Changing a nanobody against a HicB antitoxin, round by round

The target is a type II toxin-antitoxin system HicB family antitoxin from Psychrilyobacter, possibly just one domain of it: MKNIYIYPAIFSYANDNDDNDDILVEFPNLDGVFTFGTRPKEAYYKAKNCLESYLYRMEERGKIIPEPPKKNDIKLKENQVIEMIKVNMNLVRDEIHNKAV

The starting binder is a 118-residue nanobody: QVQLQESGGGLVQAGGSLRLSCAASGTISIIDMMGWYRQAPGKEREFVATININGRTVYADSVKGRFTISRDNAKNTVYLQMNSLKPEDTAVYYCAVLLKGGYIVDYWGQGTQVTVSS

Predicted starting complex, target first:
């Protein structure tokens, strides 16, 4: 069972400071896996949690988890940056087990 | 304790348009993201579109440029305008509420059938 997953996430910032701003975070190759945060640090942690939930659900169901794309193959728009999100599934599985008890 | 009721489905010819509505009721103060998923026969339910309380939208690649999600916060209602419909858009469309990001759906509607004939 794989314990460490590293996936690129695309952070899309609004062009203006409308409101301090929904930062959209999407995971290439993981359709429907995304979140919003209002600041980069919050958006990062919400994205990590979203990826953790996705990975746990895929493992629980015995589904094939898509491989991350190569960072260099990702085409970014002007308002976008890439962050690499690392997940330790041992910690995720332990946390879920403790809540269930 | 959110209840979702979809409406607006039906039969339409390819190239046509439909507009779906989903009204939310109950504990509406907890609602942030609302969206649409769809399920074709023999396939898994797939993401279509979401909109958050601030109006930011996300679309599946297969519907970008053809579908538009919108929201009326005063009515707690989300709409999906579906243009340039294709037979592969045929599915049951489900309204969804997401409280914690875009993967885990917390509340589902009952679904409304959309059928696109060639």
């Amino acid at each position: 069972m794989k314990n460490i997953y590293i996936y690129p996430a695309i952070f899309s910032y609004a062009n203006d400071n409308d409101d301090n701003d929904d930062i959209l975070v999407e995971f290439p190759n993981l359709d429907g896996v995304f979140t919003f945060g209002t600041r980069p640090k919050e958006a990062y942690y919400k994205a990590k949690n979203c990826l953790e939930s996705y990975l746990y659900r895929m493992e629980e169901r015995g589904k094939i988890i898509p491989e991350p794309p190569k960072k260099n193959d990702i085409k970014l728009k002007e308002n976008q940056v890439i962050e690499m999100i690392k997940v330790n599934m041992n910690l995720v599985r332990d946390e879920i087990h403790n809540k269930a008890v | 304790q959110v209840q979702l009721q979809e409406s607006g489905g039906g039969l339409v010819q390819a190239g046509g348009s439909l507009r779906l509505s989903c009204a939310a009721s109950g504990t509406i103060s907890i609602i942030d993201m609302m969206g649409w998923y769809r399920q074709a026969p023999g396939k898994e339910r797939e993401f279509v579109a979401t909109i958050n309380i601030n109006g930011r939208t996300v679309y599946a690649d297969s519907v970008k440029g053809r579908f538009t999600i919108s929201r009326d916060n005063a009515k707690n209602t989300v709409y999906l305008q579906m243009n340039s419909l294709k037979p592969e858009d045929t599915a049951v469309y489900y309204c969804a509420v997401l409280l914690k990001g875009g993967y885990i759906v917390d509340y589902w509607g009952q679904g409304t059938q959309v059928t696109v004939s060639s």

The site spans strand, helix and loop. At the start, the nanobody's CDR2 and nearby residues cover the target's strand residues L24, F34 and F36 and hydrogen bond to its loop residue D22. CDR3 rests against a target helix at S53, Y54 and R57, and the framework's E44 forms a salt bridge with the target's K63. Numbering runs sequentially along each chain, without an antibody scheme.

Every structure here, and every gain, loss or tie, is a computed estimate rather than a measurement. Each round changes the nanobody and compares it with the parent, the best design so far.

We begin in CDR2, where V58 sits against the target's L24, F34 and F36. Does V58E weaken predicted binding? Yes, severely, and the model can no longer place the binder with confidence. The likely problem is burying a charged carboxylate on a greasy patch, with the target's acidic E26 close by. The starting design remains the parent.

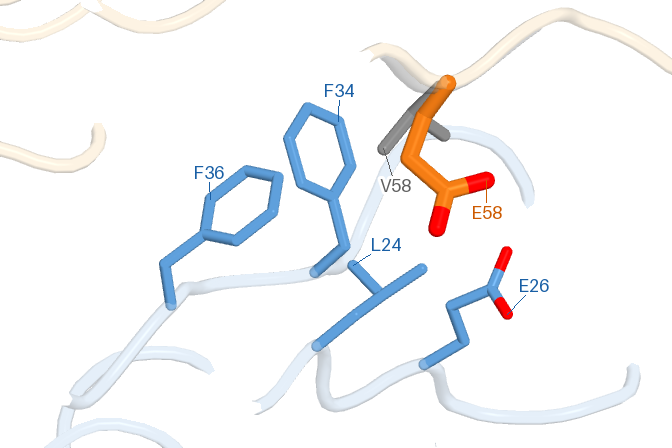
V58E laid onto the parent's pose near the target's L24, E26, F34 and F36, with the old side chain gray, the new one orange and target residues blue. Each close-up shows one of several predicted models, with close polar atoms joined by dashes; the text counts only contacts that most of the models share.

L99, in CDR3, has no lasting contact with the target. Is predicted binding tighter or looser after L99E? Tighter. The glutamate makes no stable contact either, though the binder's Y103 now reaches the target's V33. The contacts don't really explain the gain, which may come from how the loop settles. L99E is carried forward.

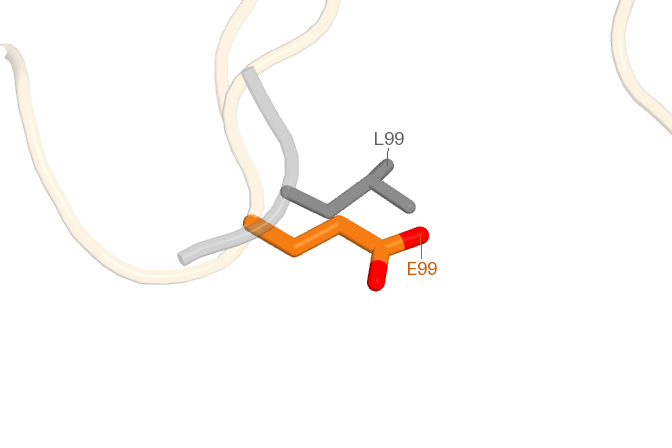
L99E, with no target residue close enough to draw.

Further along CDR3, G102 grazes the target's F34 and C50, and I104 leans on its S53. Does G102R with I104V help, hurt or make no difference? It hurts predicted binding. The pose shifts, R102 finds no stable partner, V104 only brushes the target's R57, and the binder's Y103 loses V33 and Y54. This round alone cannot say which change is responsible, and neither is kept.

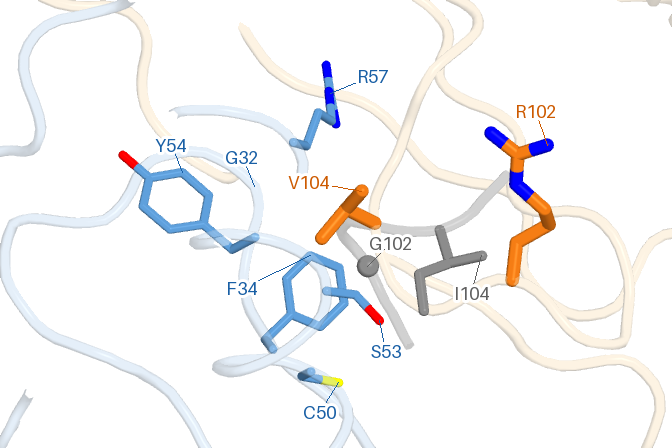
G102R and I104V, with target residues including F34, C50, S53 and R57.

Y103 lies across the target's V33, S53, Y54 and R57. Imagine a binder that differs from the parent only by Y103D: how would its predicted affinity compare? It is roughly unchanged. The aspartate forms a salt bridge with R57, touches Y54 and hydrogen bonds to its backbone, while its own backbone bonds to that of the target's G32. These polar contacts seem to make up for the lost ring. A tie leaves the parent in place.

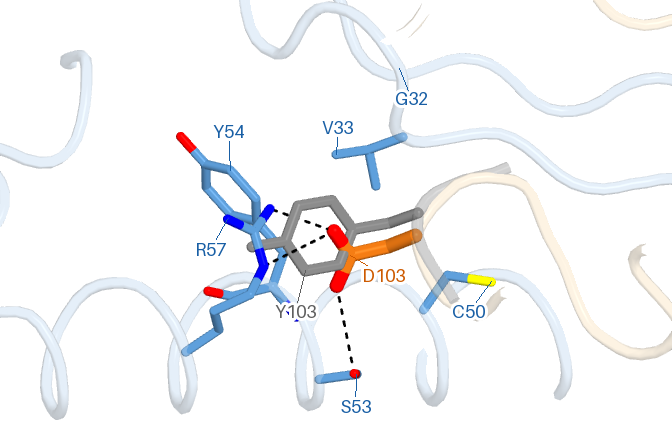
Y103D, with target residues including G32, V33, Y54 and R57.

Back to G102 and its light contact with the target's F34 and C50. Does G102R alone weaken modelled binding? Yes, by a wide margin. The arginine holds on to nothing, and the binder's V58 loses the target's F36. Glycine has no side chain and permits unusual backbone angles, so the loop may need it to fit here. The change is dropped.

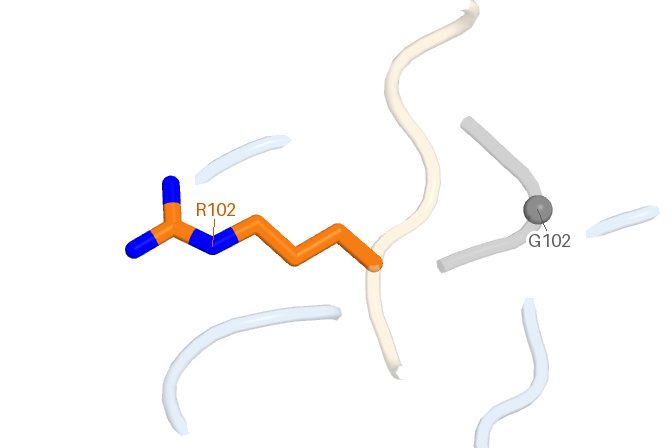
G102R, with the parent laid onto the new pose and no target residue near enough to show.

I104 rests on the target's S53. Should we expect tighter or looser binding from I104V alone? Neither, really. The shorter valine just skims S53, and the binder's Y103 loses V33, at no clear cost. That points to G102R as the trouble when the two were paired, though the contacts don't explain why the pair suffered less than G102R alone. The parent stays.

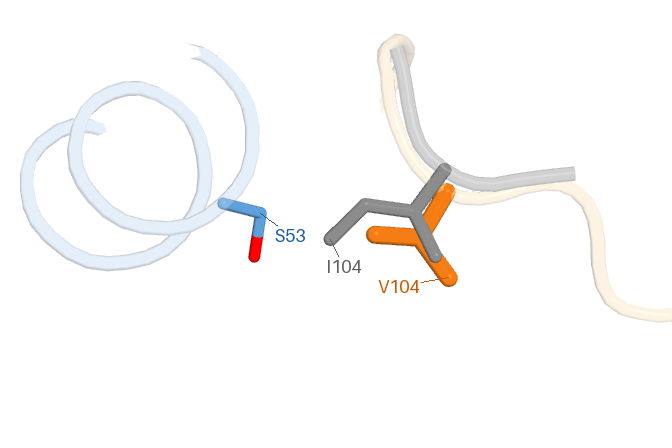
I104V beside the target's S53.

Now take G102, lightly touching the target's F34 and C50, together with Y103, spread over its V33, S53, Y54 and R57. How does G102R with Y103D rate: helpful, harmful or neutral? Harmful, in the prediction. Neither new residue keeps a stable contact. The binder's V58 loses F36, although its R56 gains a hydrogen bond to the backbone of the target's S12. The arginine probably stops the aspartate from reaching its earlier partners, and the pair is discarded.

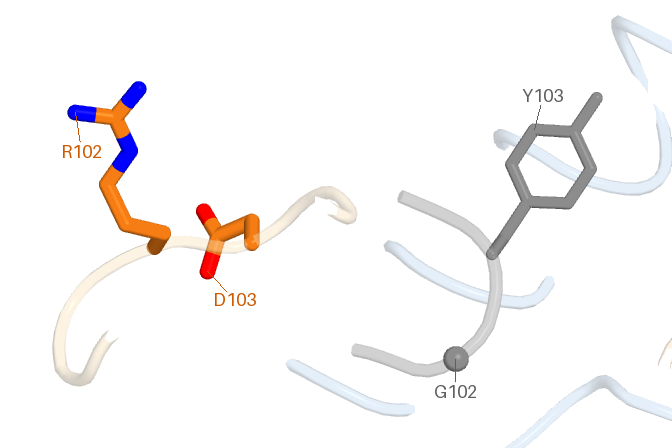
G102R and Y103D, with the parent laid onto the new pose and no target residue in drawing range.

Suppose the only difference is I104T, again at the residue resting on the target's S53. How would the computed affinity compare? It is about the same. Threonine, like valine, makes only glancing contact with S53, which suggests that this position needs neither isoleucine's full size nor a purely greasy side chain. The parent is unchanged.

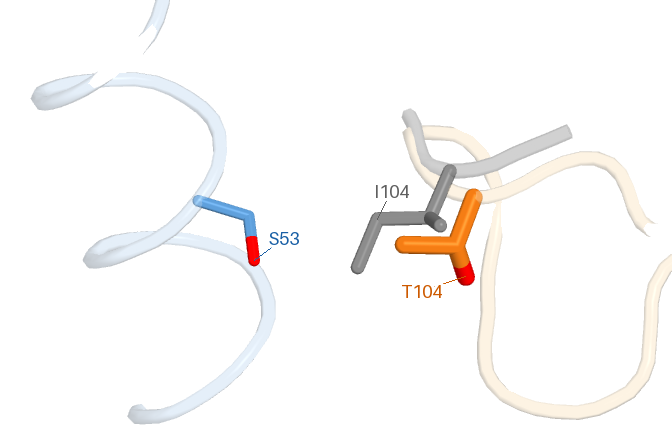
I104T beside the target's S53.

In CDR2, N54 sits against the target's D22, while Y103 in CDR3 covers its V33, S53, Y54 and R57. Does N54D with Y103D weaken predicted binding? Yes, drastically, leaving no trustworthy model of the complex. Y103D alone was neutral on this parent, so suspicion falls on N54D, which would put a negative charge against D22. It is not tested by itself, however, and neither change survives.

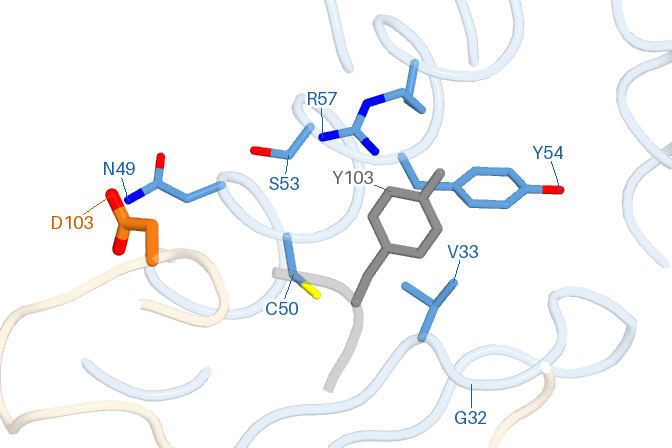
Y103D from this pair, laid onto the parent's pose near target residues including V33, S53, Y54 and R57.

K100, in CDR3, only brushes the target's K46. Does the model bind tighter or looser after K100M? Tighter. Methionine nestles against the target's Y45, K46 and N49, and its backbone hydrogen bonds to the target's T35. The binder's I104 also gains N49 and C50. Replacing a positive charge beside K46 with a flexible, nonpolar chain plausibly lets the loop lie closer to the helix. K100M joins the parent.

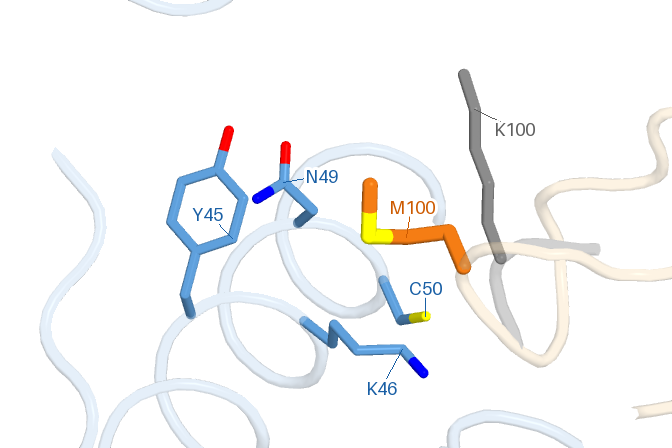
K100M with the target's Y45, K46, N49 and C50.

V58 still touches the target's L24, F34 and F36, and E99 now grazes its K46. Is V58I with E99S a help, a hindrance or neutral? It helps predicted binding. Isoleucine keeps F34 and F36 and contacts E26 in place of L24, while the backbone of S99 hydrogen bonds to K46. A slightly larger hydrophobe may fill the strand patch better, and a small serine may let CDR3 approach. The credit cannot be divided, and both changes are carried forward.

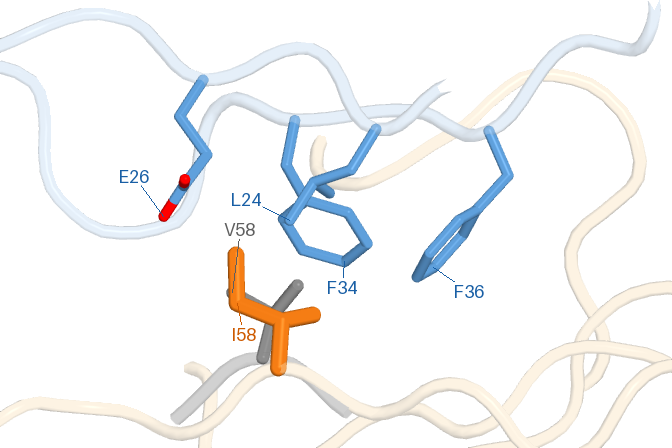
V58I with the target's L24, E26, F34 and F36.

In this parent, G102 makes a backbone-to-backbone hydrogen bond with the target's F34. Picture the same binder with only G102D: where does its predicted affinity land? Far below the parent's. The binder adopts a different pose, in which the aspartate forms a salt bridge with the target's R57 and the F34 bond is gone. An attractive charge pair apparently cannot replace the close fit that glycine allows. G102 stays.

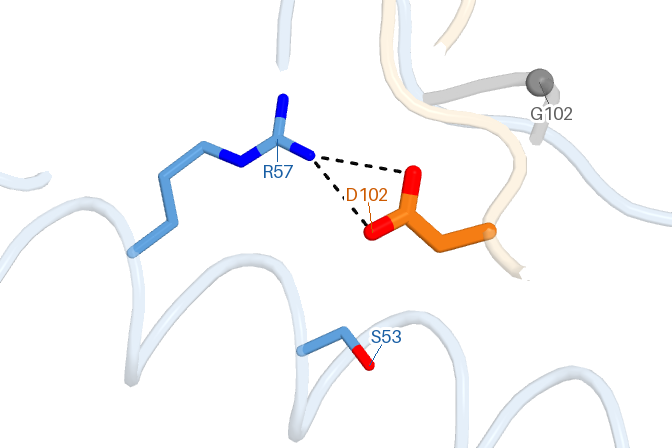
G102D with the target's S53 and R57, the parent laid onto the new pose.

Beside G102 and its bond to the target's F34, Y103 now touches G32, V33, S53, Y54 and R57. Does G102R with Y103L weaken computed binding? Yes, greatly, and no reliable pose emerges. Since G102R was damaging alone on an earlier parent, it may account for this, leaving leucine's own effect unknown. The parent keeps both residues.

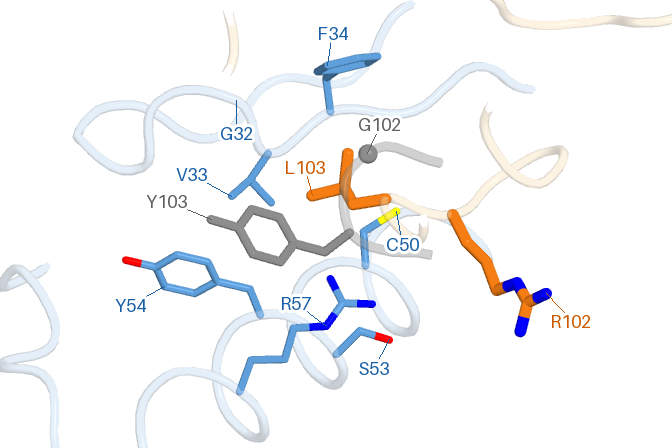
G102R and Y103L, with target residues including F34, S53, Y54 and R57.

R56, in CDR2, forms a salt bridge with the target's D22, hydrogen bonds to its backbone, and lies against both D22 and F36. Is predicted binding tighter or looser after R56G? Much looser. Glycine manages only faint contact with the target's N20 and F36. Further away, the binder's E44 loses its packing against the target's R61, and S99 loses its bond to K46. Arginine seems to anchor the binder with both its charged tip and its long stem, so it stays.

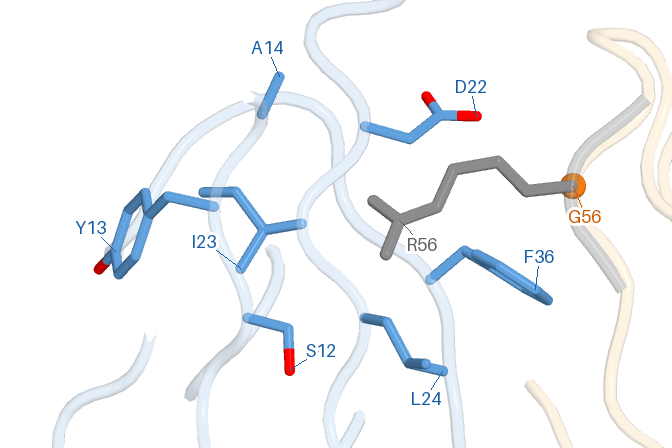
R56G, with target residues including D22, I23, L24 and F36.

Also in CDR2, N52 hydrogen bonds to the target's D22 and touches F36, while I58 covers its E26, F34 and F36. Does N52G with I58T help, hurt or do nothing? It badly hurts predicted binding, and the binder's placement becomes uncertain. One change removes a hydrogen-bonding side chain and the other brings a hydroxyl to the aromatic patch. Either or both could be responsible, and neither is kept.

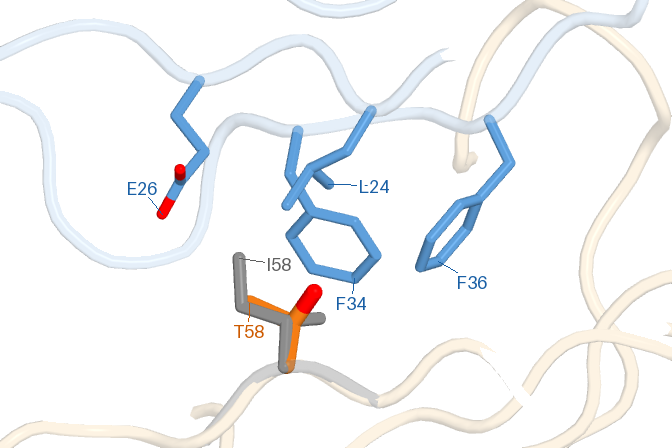
I58T from this pair, laid onto the parent's pose near the target's L24, E26, F34 and F36.

I104 now contacts the target's N49, C50 and S53. Imagine changing only that residue, with I104K: how would the expected affinity compare? It is comparable. Lysine keeps C50 and S53 but lets go of N49. Elsewhere, the binder's D61 is no longer close to the target's like-charged D31. Lysine's carbon chain can probably stand in for isoleucine at this forgiving position. The parent holds.

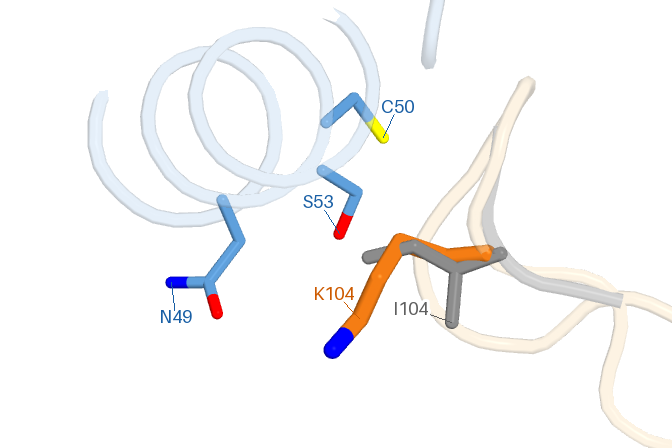
I104K with the target's N49, C50 and S53.

Consider G102 again, its backbone bonded to that of the target's F34. Does G102V weaken predicted binding? Yes, sharply, with no dependable pose. Positive, negative and now nonpolar replacements have all fared poorly, so the issue is probably space or backbone shape rather than charge. The glycine is retained.

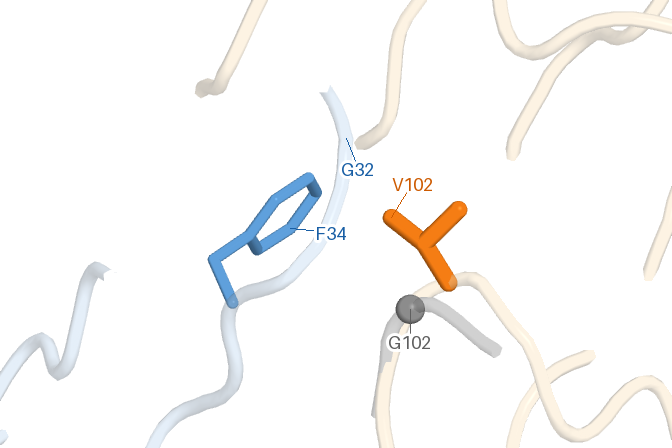
G102V with the target's G32 and F34.

N52 bonds to the target's D22 while touching its F36. Does N52H give tighter or looser binding in the prediction? Far looser, and the model cannot settle on a convincing complex. Histidine can donate hydrogen bonds too, but its bulkier ring may not fit where the asparagine does. The parent keeps N52.

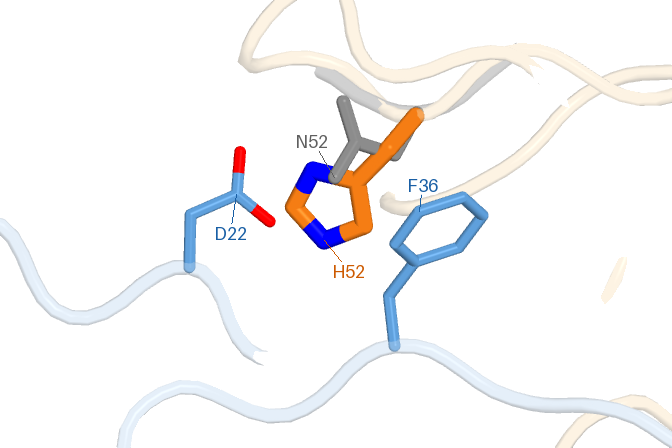
N52H laid onto the parent's pose near the target's D22 and F36.

The best design overall carries V58I, L99S (by way of L99E) and K100M. It is predicted to bind far better than the start, with a confidently modelled interface. Its sequence is: QVQLQESGGGLVQAGGSLRLSCAASGTISIIDMMGWYRQAPGKEREFVATININGRTIYADSVKGRFTISRDNAKNTVYLQMNSLKPEDTAVYYCAVLSMGGYIVDYWGQGTQVTVSS

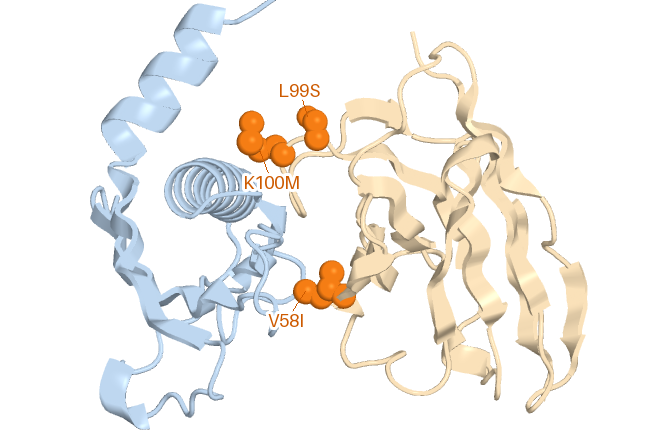
The final complex, with the target pale blue, the binder pale orange and the side chains that differ from the start as orange spheres.

So what does this target want? Over its F34 and F36, the predictions favor nonpolar cover, with valine or isoleucine at binder position 58, alongside the untested M33, F47 and T50. Around its D22, they favor the hydrogen bond donors N52 and N54 and the positive R56. In CDR3, they favor glycine at 102, whose backbone pairs with the target's F34, and methionine over lysine at 100, against the target's Y45, K46 and N49.

Other positions look more flexible. At 99 the predictions prefer glutamate to leucine, and serine does well in company with I58. Position 103 accepts tyrosine against the helix or aspartate paired with the target's R57, and 104 accepts isoleucine, valine, threonine or lysine. The predictions warn against putting a side chain at 102, burying an acid at 58, removing the arginine at 56, enlarging 52 to histidine and, less certainly, setting an acid at 54 beside the target's D22.